# Side-chain replacements in an antibody against a Pantoea DUF2594 protein

How does an antibody cover a surface where oily and polar groups lie side by side? The site on this DUF2594 domain-containing protein from Pantoea spreads leucines, a methionine, glutamines and charged residues across helices and loops. Burying hydrocarbon is generally favorable, but a polar group stripped of water needs a new partner.

Target sequence: MTSMDKGLVSTEKAEDPDEIHAAIGEIASLLLKAGKPLELAGLSTMLTQQAEQTADASLQKNYRDAARFVAEKIGS

Starting antibody Fv: VH: QVQLVQSGAEVKKPGASVKVSCKAFGYNFTDSAIHWVRQAPGQGLEWVGWINPEFGIANYAQKFQGRVTMTRDTSISTAYMELSRLRSDDTAVYYCARLISSKDGTSIWGQGTMVTVSS VL: DIQMTQSPSSVSASVGDRVTIACRASESIKKSLNWYQQRPGKAPQLLIYAASNLASGVPSRFSGSGSGTDFTLTINSLQPEDFATYYCQQAYSFTYTFGGGTKLEIK

Predicted starting complex, target first:
């Protein structure tokens, strides 16, 4: 079992789907409170902009990942 | 260089409204949120809200919800904050700001606009 | 909203002293905490971002630390130009809350 269990550990960190979904929900709530359409392009842009004004590196990554997740759905 | 220039001081009576402008220079206006922060005489900083200039979407502190409206005109790189039903405890200096650019570790603040509400 | 509590509200110290200012968040904000300096009659200026990074042009005698809910700003070897009020501000939520401020008086 040498090739599967030992020395072959994926250290690629999985995205935390709950944190990504929470970030999307926060921005979606802003759009709804403002009476604005809930559109994927606007959501993705606002998530990207939020990453730029957030100071914490892990939180910035989460907002960028959320923006990418939403952007991948544009046109579907 | 990069700067934010605000409109001049205002004197208002209780119950009136005030609209403060904030014109951006030296950067792409729609790239960053504009925050509004006020400071009553002798008091601390109080966050009022922010506007996303690209989409015109704003978020306000709960205290100001229903009394504040933030807008912008992208053709002249200008953000606005309107506060209605003024009362004496709204007397403050009102700043517009890019609170942080994490890209280069800077902030840009307007010079402040004194709004005085007196009977 | 996340509440930010600063202490002390004021401090008096001499040139050359080491001063520490505390800021506590009502819930974890990770490292999404900024410090602003406001000199009398001036607009605030960014001093420290992301808990510990010096803003552009800020002297190395300033430092920040902390994560989660408890944060500190330290001034090593206080200078006369450091007479100002200091504010912490969380950038974790969409309602960018400031602390109540700490007024630093020299002497």
């Amino acid at each position: 079992m040498t090739s599967m269990d030992k020395g072959l550990v994926s250290t690629e960190k999985a995205e935390d789907p709950d944190e990504i979904h929470a970030a999307i929900g926060e921005i979606a709530s802003l759009l709804l409170k403002a009476g604005k359409p809930l559109e994927l392009a606007g959501l993705s842009t606002m998530l990207t902009q939020q990453a730029e004004q957030t100071a914490d590196a892990s939180l910035q990554k989460n907002y960028r990942d959320a923006a990418r997740f939403v952007a991948e759905k544009i046109g579907s | 260089q990069v700067q934010l220039v605000q409109s001049g001081a205002e004197v208002k009576k209780p119950g009136a409204s005030v609209k403060v402008s904030c014109k951006a220079f030296g950067y792409n206006f729609t790239d960053s949120a504009i925050h509004w922060v006020r400071q009553a005489p002798g008091q601390g900083l109080e966050w009022v809200g922010w506007i996303n200039p690209e989409f015109g979407i704003a978020n306000y502190a709960q205290k100001f919800q229903g009394r504040v409206t933030m807008t912008r005109d992208t053709s002249i790189s200008t953000a606005y904050m309107e506060l209605s039903r003024l009362r004496s405890d709204d007397t403050a200096v009102y700043y517009c700001a890019r609170l942080i650019s994490s890209k280069d570790g800077t902030s840009i603040w307007g010079q402040g606009t004194m709004v005085t509400v007196s009977s | 909203d996340i509440q930010m509590t600063q202490s002390p509200s004021s401090v008096s110290a001499s040139v050359g002293d080491r001063v520490t200012i505390a800021c506590r968040a009502s819930e974890s904000i990770k490292k999404s905490l900024n410090w602003y300096q406001q000199r009398p009659g001036k607009a605030p200026q960014l001093l420290i971002y992301a808990a510990s990074n010096l803003a552009s042009g800020v002297p190395s005698r300033f430092s920040g630390s902390g994560s989660g809910t408890d944060f500190t700003l330290t001034i090593n070897s206080l200078q006369p130009e450091d007479f100002a009020t200091y504010y912490c501000q969380q950038a974790y939520s969409f309602t960018y809350t400031f602390g109540g401020g700490t007024k630093l008086e020299i002497k």

All structures and outcomes here are computed, and none is measured. The prefixes H: and L: mark the antibody's heavy and light chains, unprefixed residues belong to the target, and numbering runs sequentially along each chain. Each variant is built on and compared with the template, the best design so far.

## H:p.Asp31Asn

I'd call H:p.Asp31Asn neutral for predicted binding. This CDR-H1 position only grazes Gln49, as either acid or amide. Its charge seems to matter little at the rim of the interface, and the template is unchanged.

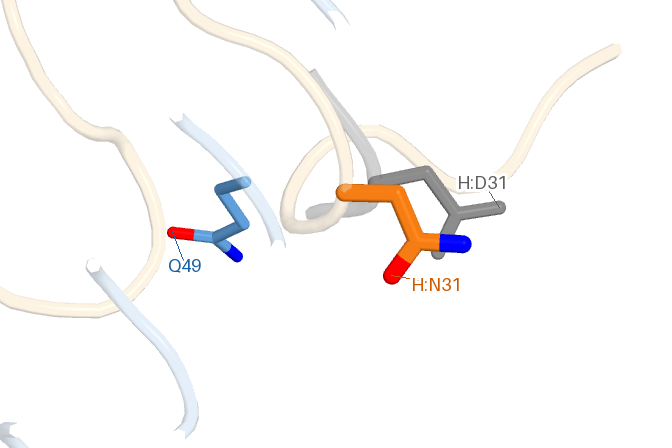
H:p.Asp31Asn beside Gln49, with the old side chain in gray, the new one in orange and the target in blue. In every panel, a dashed line is a polar contact in that particular model; the description keeps to bonds found in a majority of the models.

## H:p.Ile57Lys

The H:p.Ile57Lys variant shows poorer predicted binding. In CDR-H2, H:Ile57 rests against Leu31, Lys36 and Met46. The variant cannot be placed reliably, so its contacts are unknown, but a positive charge plausibly suits neither the hydrophobic residues nor Lys36. Isoleucine stays.

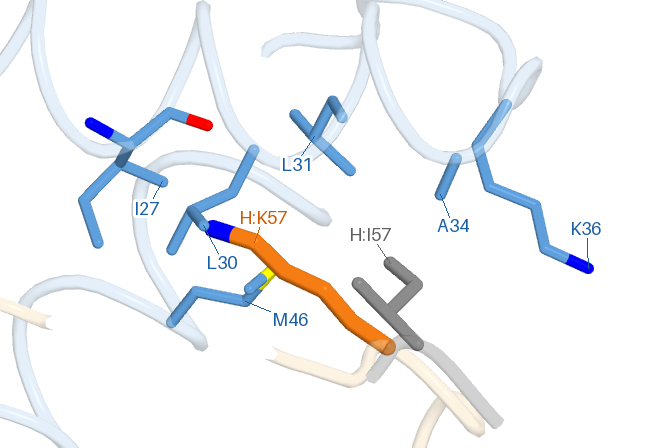
H:p.Ile57Lys, laid onto the template's pose, near Leu31, Lys36 and Met46.

## H:p.Phe55Lys

Following H:p.Phe55Lys, predicted affinity decreases sharply relative to the template. This CDR-H2 ring lies on Gly42 and Thr45, where glycine's lack of a side chain lets it approach the helix closely. Lysine yields no trustworthy model of the complex; presumably a flexible, charged chain cannot stand in for a flat nonpolar face. Phenylalanine is retained.

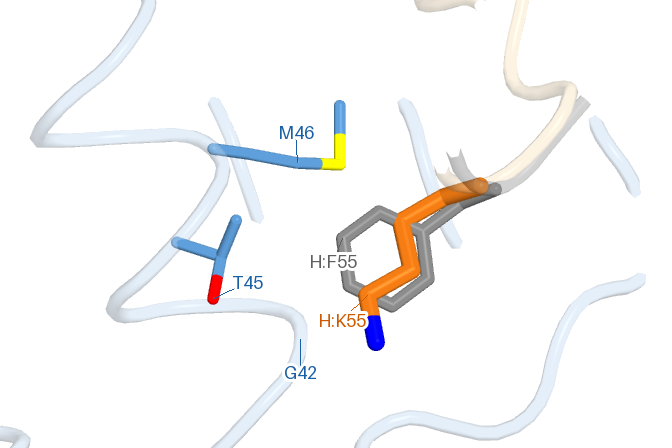
H:p.Phe55Lys, superimposed on the template's pose, with Gly42, Thr45 and Met46.

## H:p.Ile57Leu

After H:p.Ile57Leu, the antibody is expected to bind as before. Leucine keeps Leu31 and Met46 but lets go of Lys36, while nearby H:Asn52 gains packing against Met46 and Gln49. Taken with the lysine result, this suggests that hydrophobicity matters more here than branching. The template keeps isoleucine.

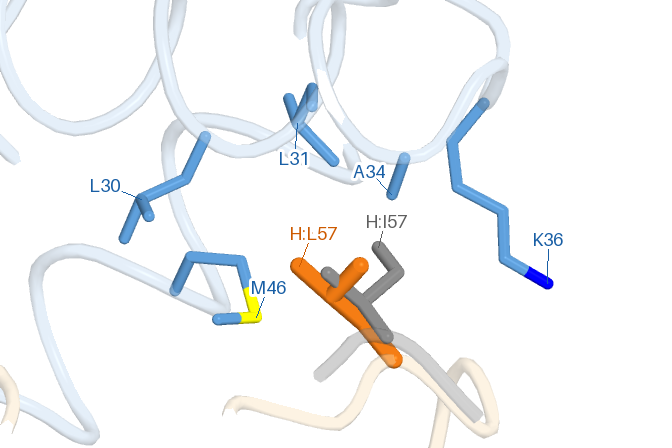
H:p.Ile57Leu among Leu30, Leu31, Ala34, Lys36 and Met46.

## H:p.Ser102Ile

I'd rate H:p.Ser102Ile neutral for modelled binding. In CDR-H3, serine hydrogen-bonds to Gln60 and the Glu52 backbone. Isoleucine instead lies along Glu52, Gln53, Thr54 and Ala55, and L:Ser32 loses its hydrogen bond to the Ala55 backbone. The added packing may offset the lost bonds. Serine remains.

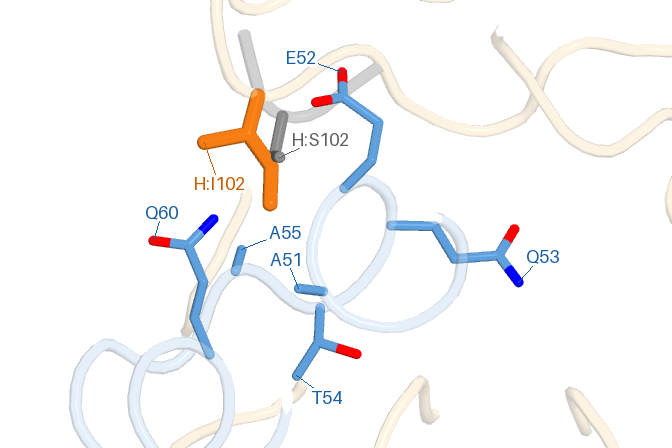
H:p.Ser102Ile with Gln60 and the stretch from Ala51 to Ala55.

## H:p.Glu54Leu

The H:p.Glu54Leu variant shows essentially unchanged computed binding. This CDR-H2 position trades a hydrogen bond to Gln49 for contact with Thr45, and the bond from L:Ser32 to Ala55 again disappears. The exchange looks roughly even, and is not carried forward.

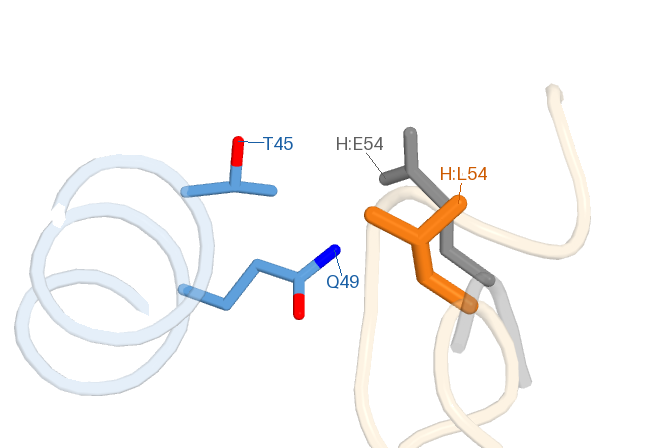
H:p.Glu54Leu beside Thr45 and Gln49.

## L:p.Tyr96Met

Predicted affinity is maintained following L:p.Tyr96Met. The CDR-L3 tyrosine hydrogen-bonds to Gln50 and Gln53 and leans on the latter. Methionine preserves only the packing, and L:Phe94 loses touch with Tyr63. Hydrogen bonds that merely replace bonds to water often add little, which may apply here. Tyrosine stays.

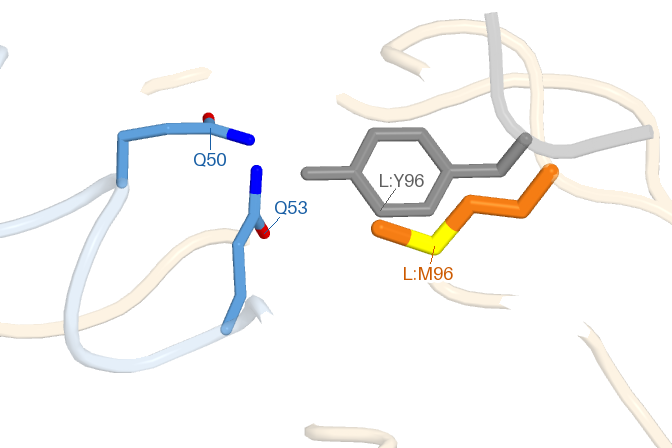
L:p.Tyr96Met with Gln50 and Gln53.

## H:p.Ala33Asn

After H:p.Ala33Asn, the antibody is predicted to bind far more tightly. Alanine in CDR-H1 scarcely reaches Gln53, whereas asparagine settles against it and hydrogen-bonds to it through the antibody's backbone. Alanine has the same backbone groups, so the larger side chain may help by filling space and repositioning the loop.

Other contacts shift too. The H:Phe55 backbone gains a hydrogen bond to Lys36, and L:Tyr49 meets Ala55. H:His35 loses its bond to Gln53, H:Ile100 its packing there, and L:Ser32 its bond to Ala55. The benefit may therefore reflect a broader change in fit. This variant becomes the template.

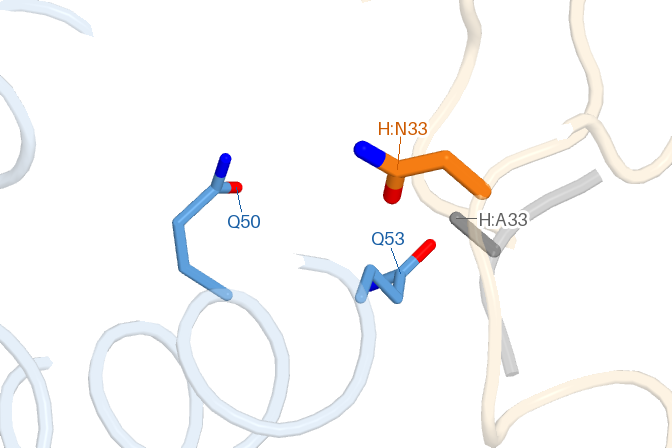
H:p.Ala33Asn beside Gln50 and Gln53.

## H:p.Ile100Thr

I'd call H:p.Ile100Thr neutral for predicted binding. In the new template, this CDR-H3 isoleucine only brushes Gln53 and Ala55, and threonine brushes Gln53 alone. There is apparently little packing to lose, and the template stands.

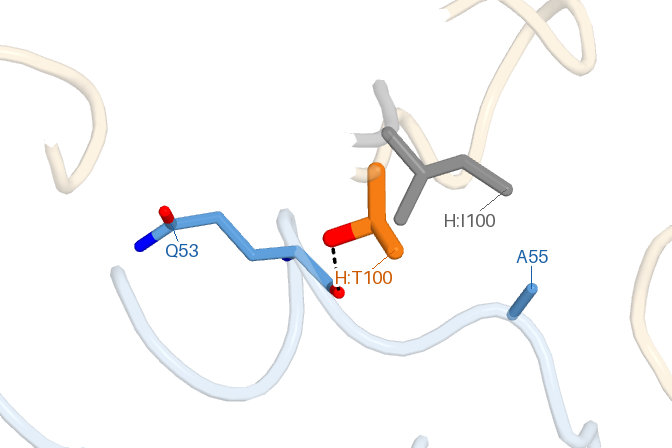
H:p.Ile100Thr near Gln53 and Ala55.

## H:p.Phe55Lys in the H:Asn33 template

This H:p.Phe55Lys variant shows much poorer predicted binding. The template's ring now covers Met46 as well as Gly42 and Thr45, with a backbone hydrogen bond to Lys36. Lysine again leaves the binding geometry uncertain. H:Asn33 does not appear to make the ring dispensable, and phenylalanine stays.

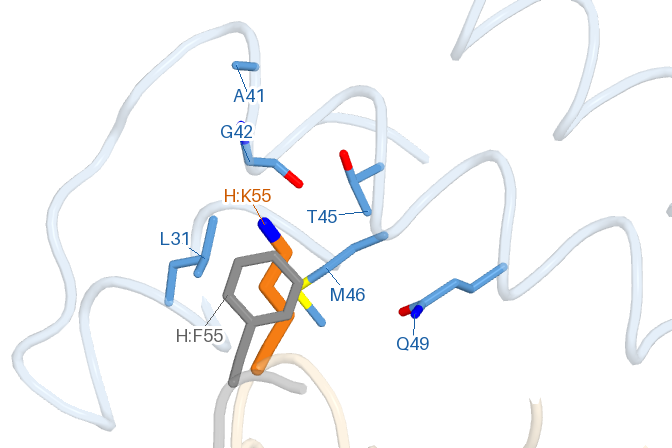
H:p.Phe55Lys, overlaid on the template's pose, amid Leu31, Ala41, Gly42, Thr45, Met46 and Gln49.

## H:p.Ile100Val

With the template as reference, computed affinity is maintained following H:p.Ile100Val. Valine is a carbon shorter and, like isoleucine, makes only glancing contact with Gln53 and Ala55. As with threonine, trimming a loosely engaged side chain seems to cost little. Valine is not adopted.

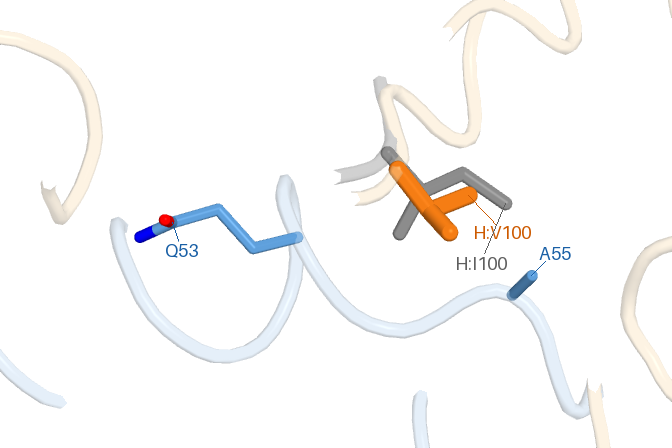
H:p.Ile100Val beside Gln53 and Ala55.

## L:p.Phe94Leu

After L:p.Phe94Leu, the antibody is expected to bind more tightly. The CDR-L3 phenylalanine touches Glu26, Ile27, Leu30, Gln50 and Tyr63, while leucine keeps only Glu26 and Gln50. The contacts do not explain the gain, though a smaller hydrophobic group might fit with less strain. Leucine joins H:Asn33 in the template.

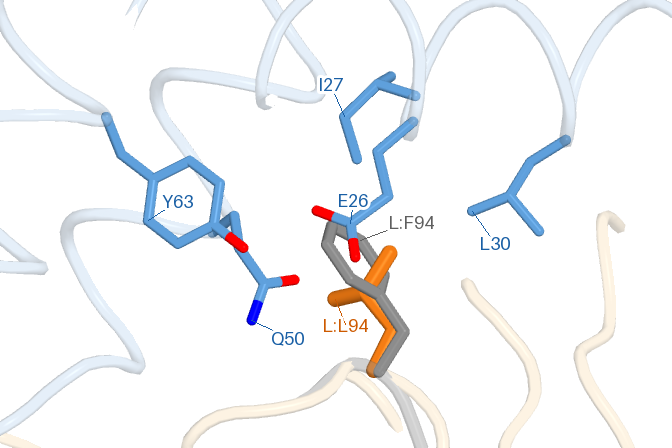
L:p.Phe94Leu among Glu26, Ile27, Leu30, Gln50 and Tyr63.

## H:p.Ser102Tyr

I'd call H:p.Ser102Tyr a loser for predicted binding. Tyrosine retains a hydrogen bond to Gln60 and presses against Gln53, Thr54, Ala55 and Gln60, but gives up serine's bond to the Glu52 backbone. Isoleucine loses that bond without penalty in the earlier template, so the ring's bulk is a likelier cause. Serine is kept.

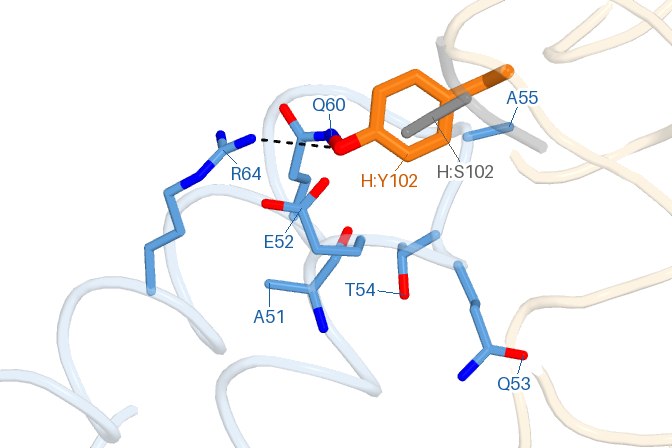
H:p.Ser102Tyr with Ala51 through Ala55, Gln60 and Arg64.

## H:p.Ile100Phe

The H:p.Ile100Phe variant shows better predicted binding. Where isoleucine hardly meets the target, phenylalanine lies across Gln53, Thr54 and Ala55, at the passage from helix to loop. The ring probably covers a surface that isoleucine, valine and threonine are too short to engage well. It enters the template.

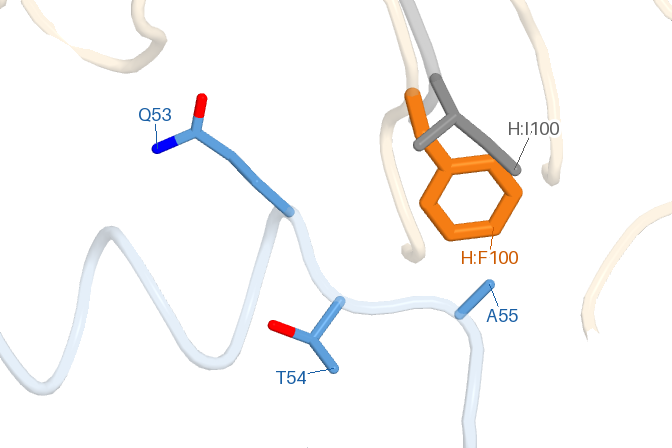
H:p.Ile100Phe with Gln53, Thr54 and Ala55.

## H:p.Phe100Tyr

Modelled affinity holds steady following H:p.Phe100Tyr. Tyrosine covers the same Gln53, Thr54 and Ala55, although H:Ser102 loses its hydrogen bond to Gln60. The shared ring seems to be what counts, with no net benefit from the hydroxyl. Phenylalanine remains.

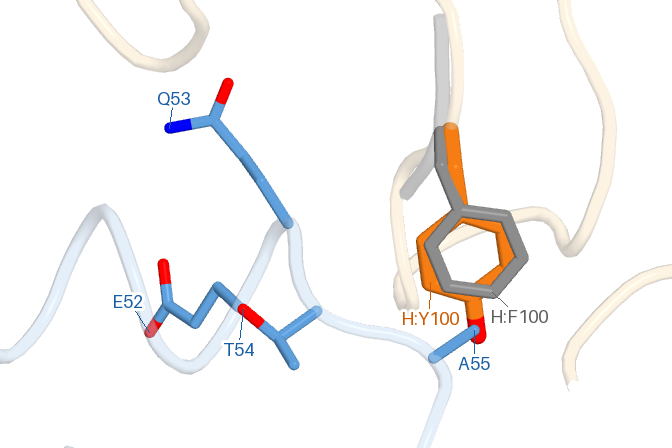
H:p.Phe100Tyr beside Glu52, Gln53, Thr54 and Ala55.

## H:p.Ala33Asn/H:p.Ile100Phe/L:p.Phe94Leu

The best design of the series combines these replacements. It is predicted to bind far better than the starting antibody, and its interface is modelled with confidence.

Final antibody Fv: VH: QVQLVQSGAEVKKPGASVKVSCKAFGYNFTDSNIHWVRQAPGQGLEWVGWINPEFGIANYAQKFQGRVTMTRDTSISTAYMELSRLRSDDTAVYYCARLFSSKDGTSIWGQGTMVTVSS VL: DIQMTQSPSSVSASVGDRVTIACRASESIKKSLNWYQQRPGKAPQLLIYAASNLASGVPSRFSGSGSGTDFTLTINSLQPEDFATYYCQQAYSLTYTFGGGTKLEIK

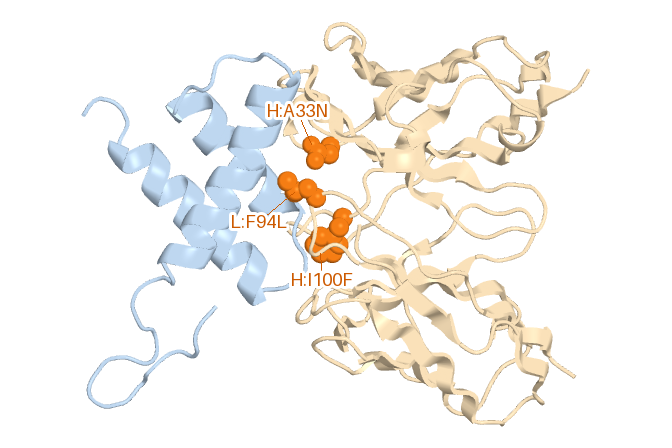
The whole final complex, with the target in pale blue, the antibody in pale orange and the side chains that differ from the start as orange spheres.

## What this target wants from a binder

The predictions favor a hydrophobic CDR-H2 surface, with phenylalanine at H:55 over Gly42, Thr45 and Met46, and isoleucine or leucine at H:57 against Leu31 and Met46. Around Gln53, they favor asparagine at H:33 and an aromatic ring at H:100 that extends to Thr54 and Ala55. At L:94, beside Glu26 and Gln50, leucine is preferred to phenylalanine.

Positions H:31, H:54 and L:96 tolerate the replacements tried, and H:102 accepts serine or isoleucine. The predictions argue against tyrosine at H:102, against lysine at H:57 and, most strongly, against lysine in place of the ring at H:55.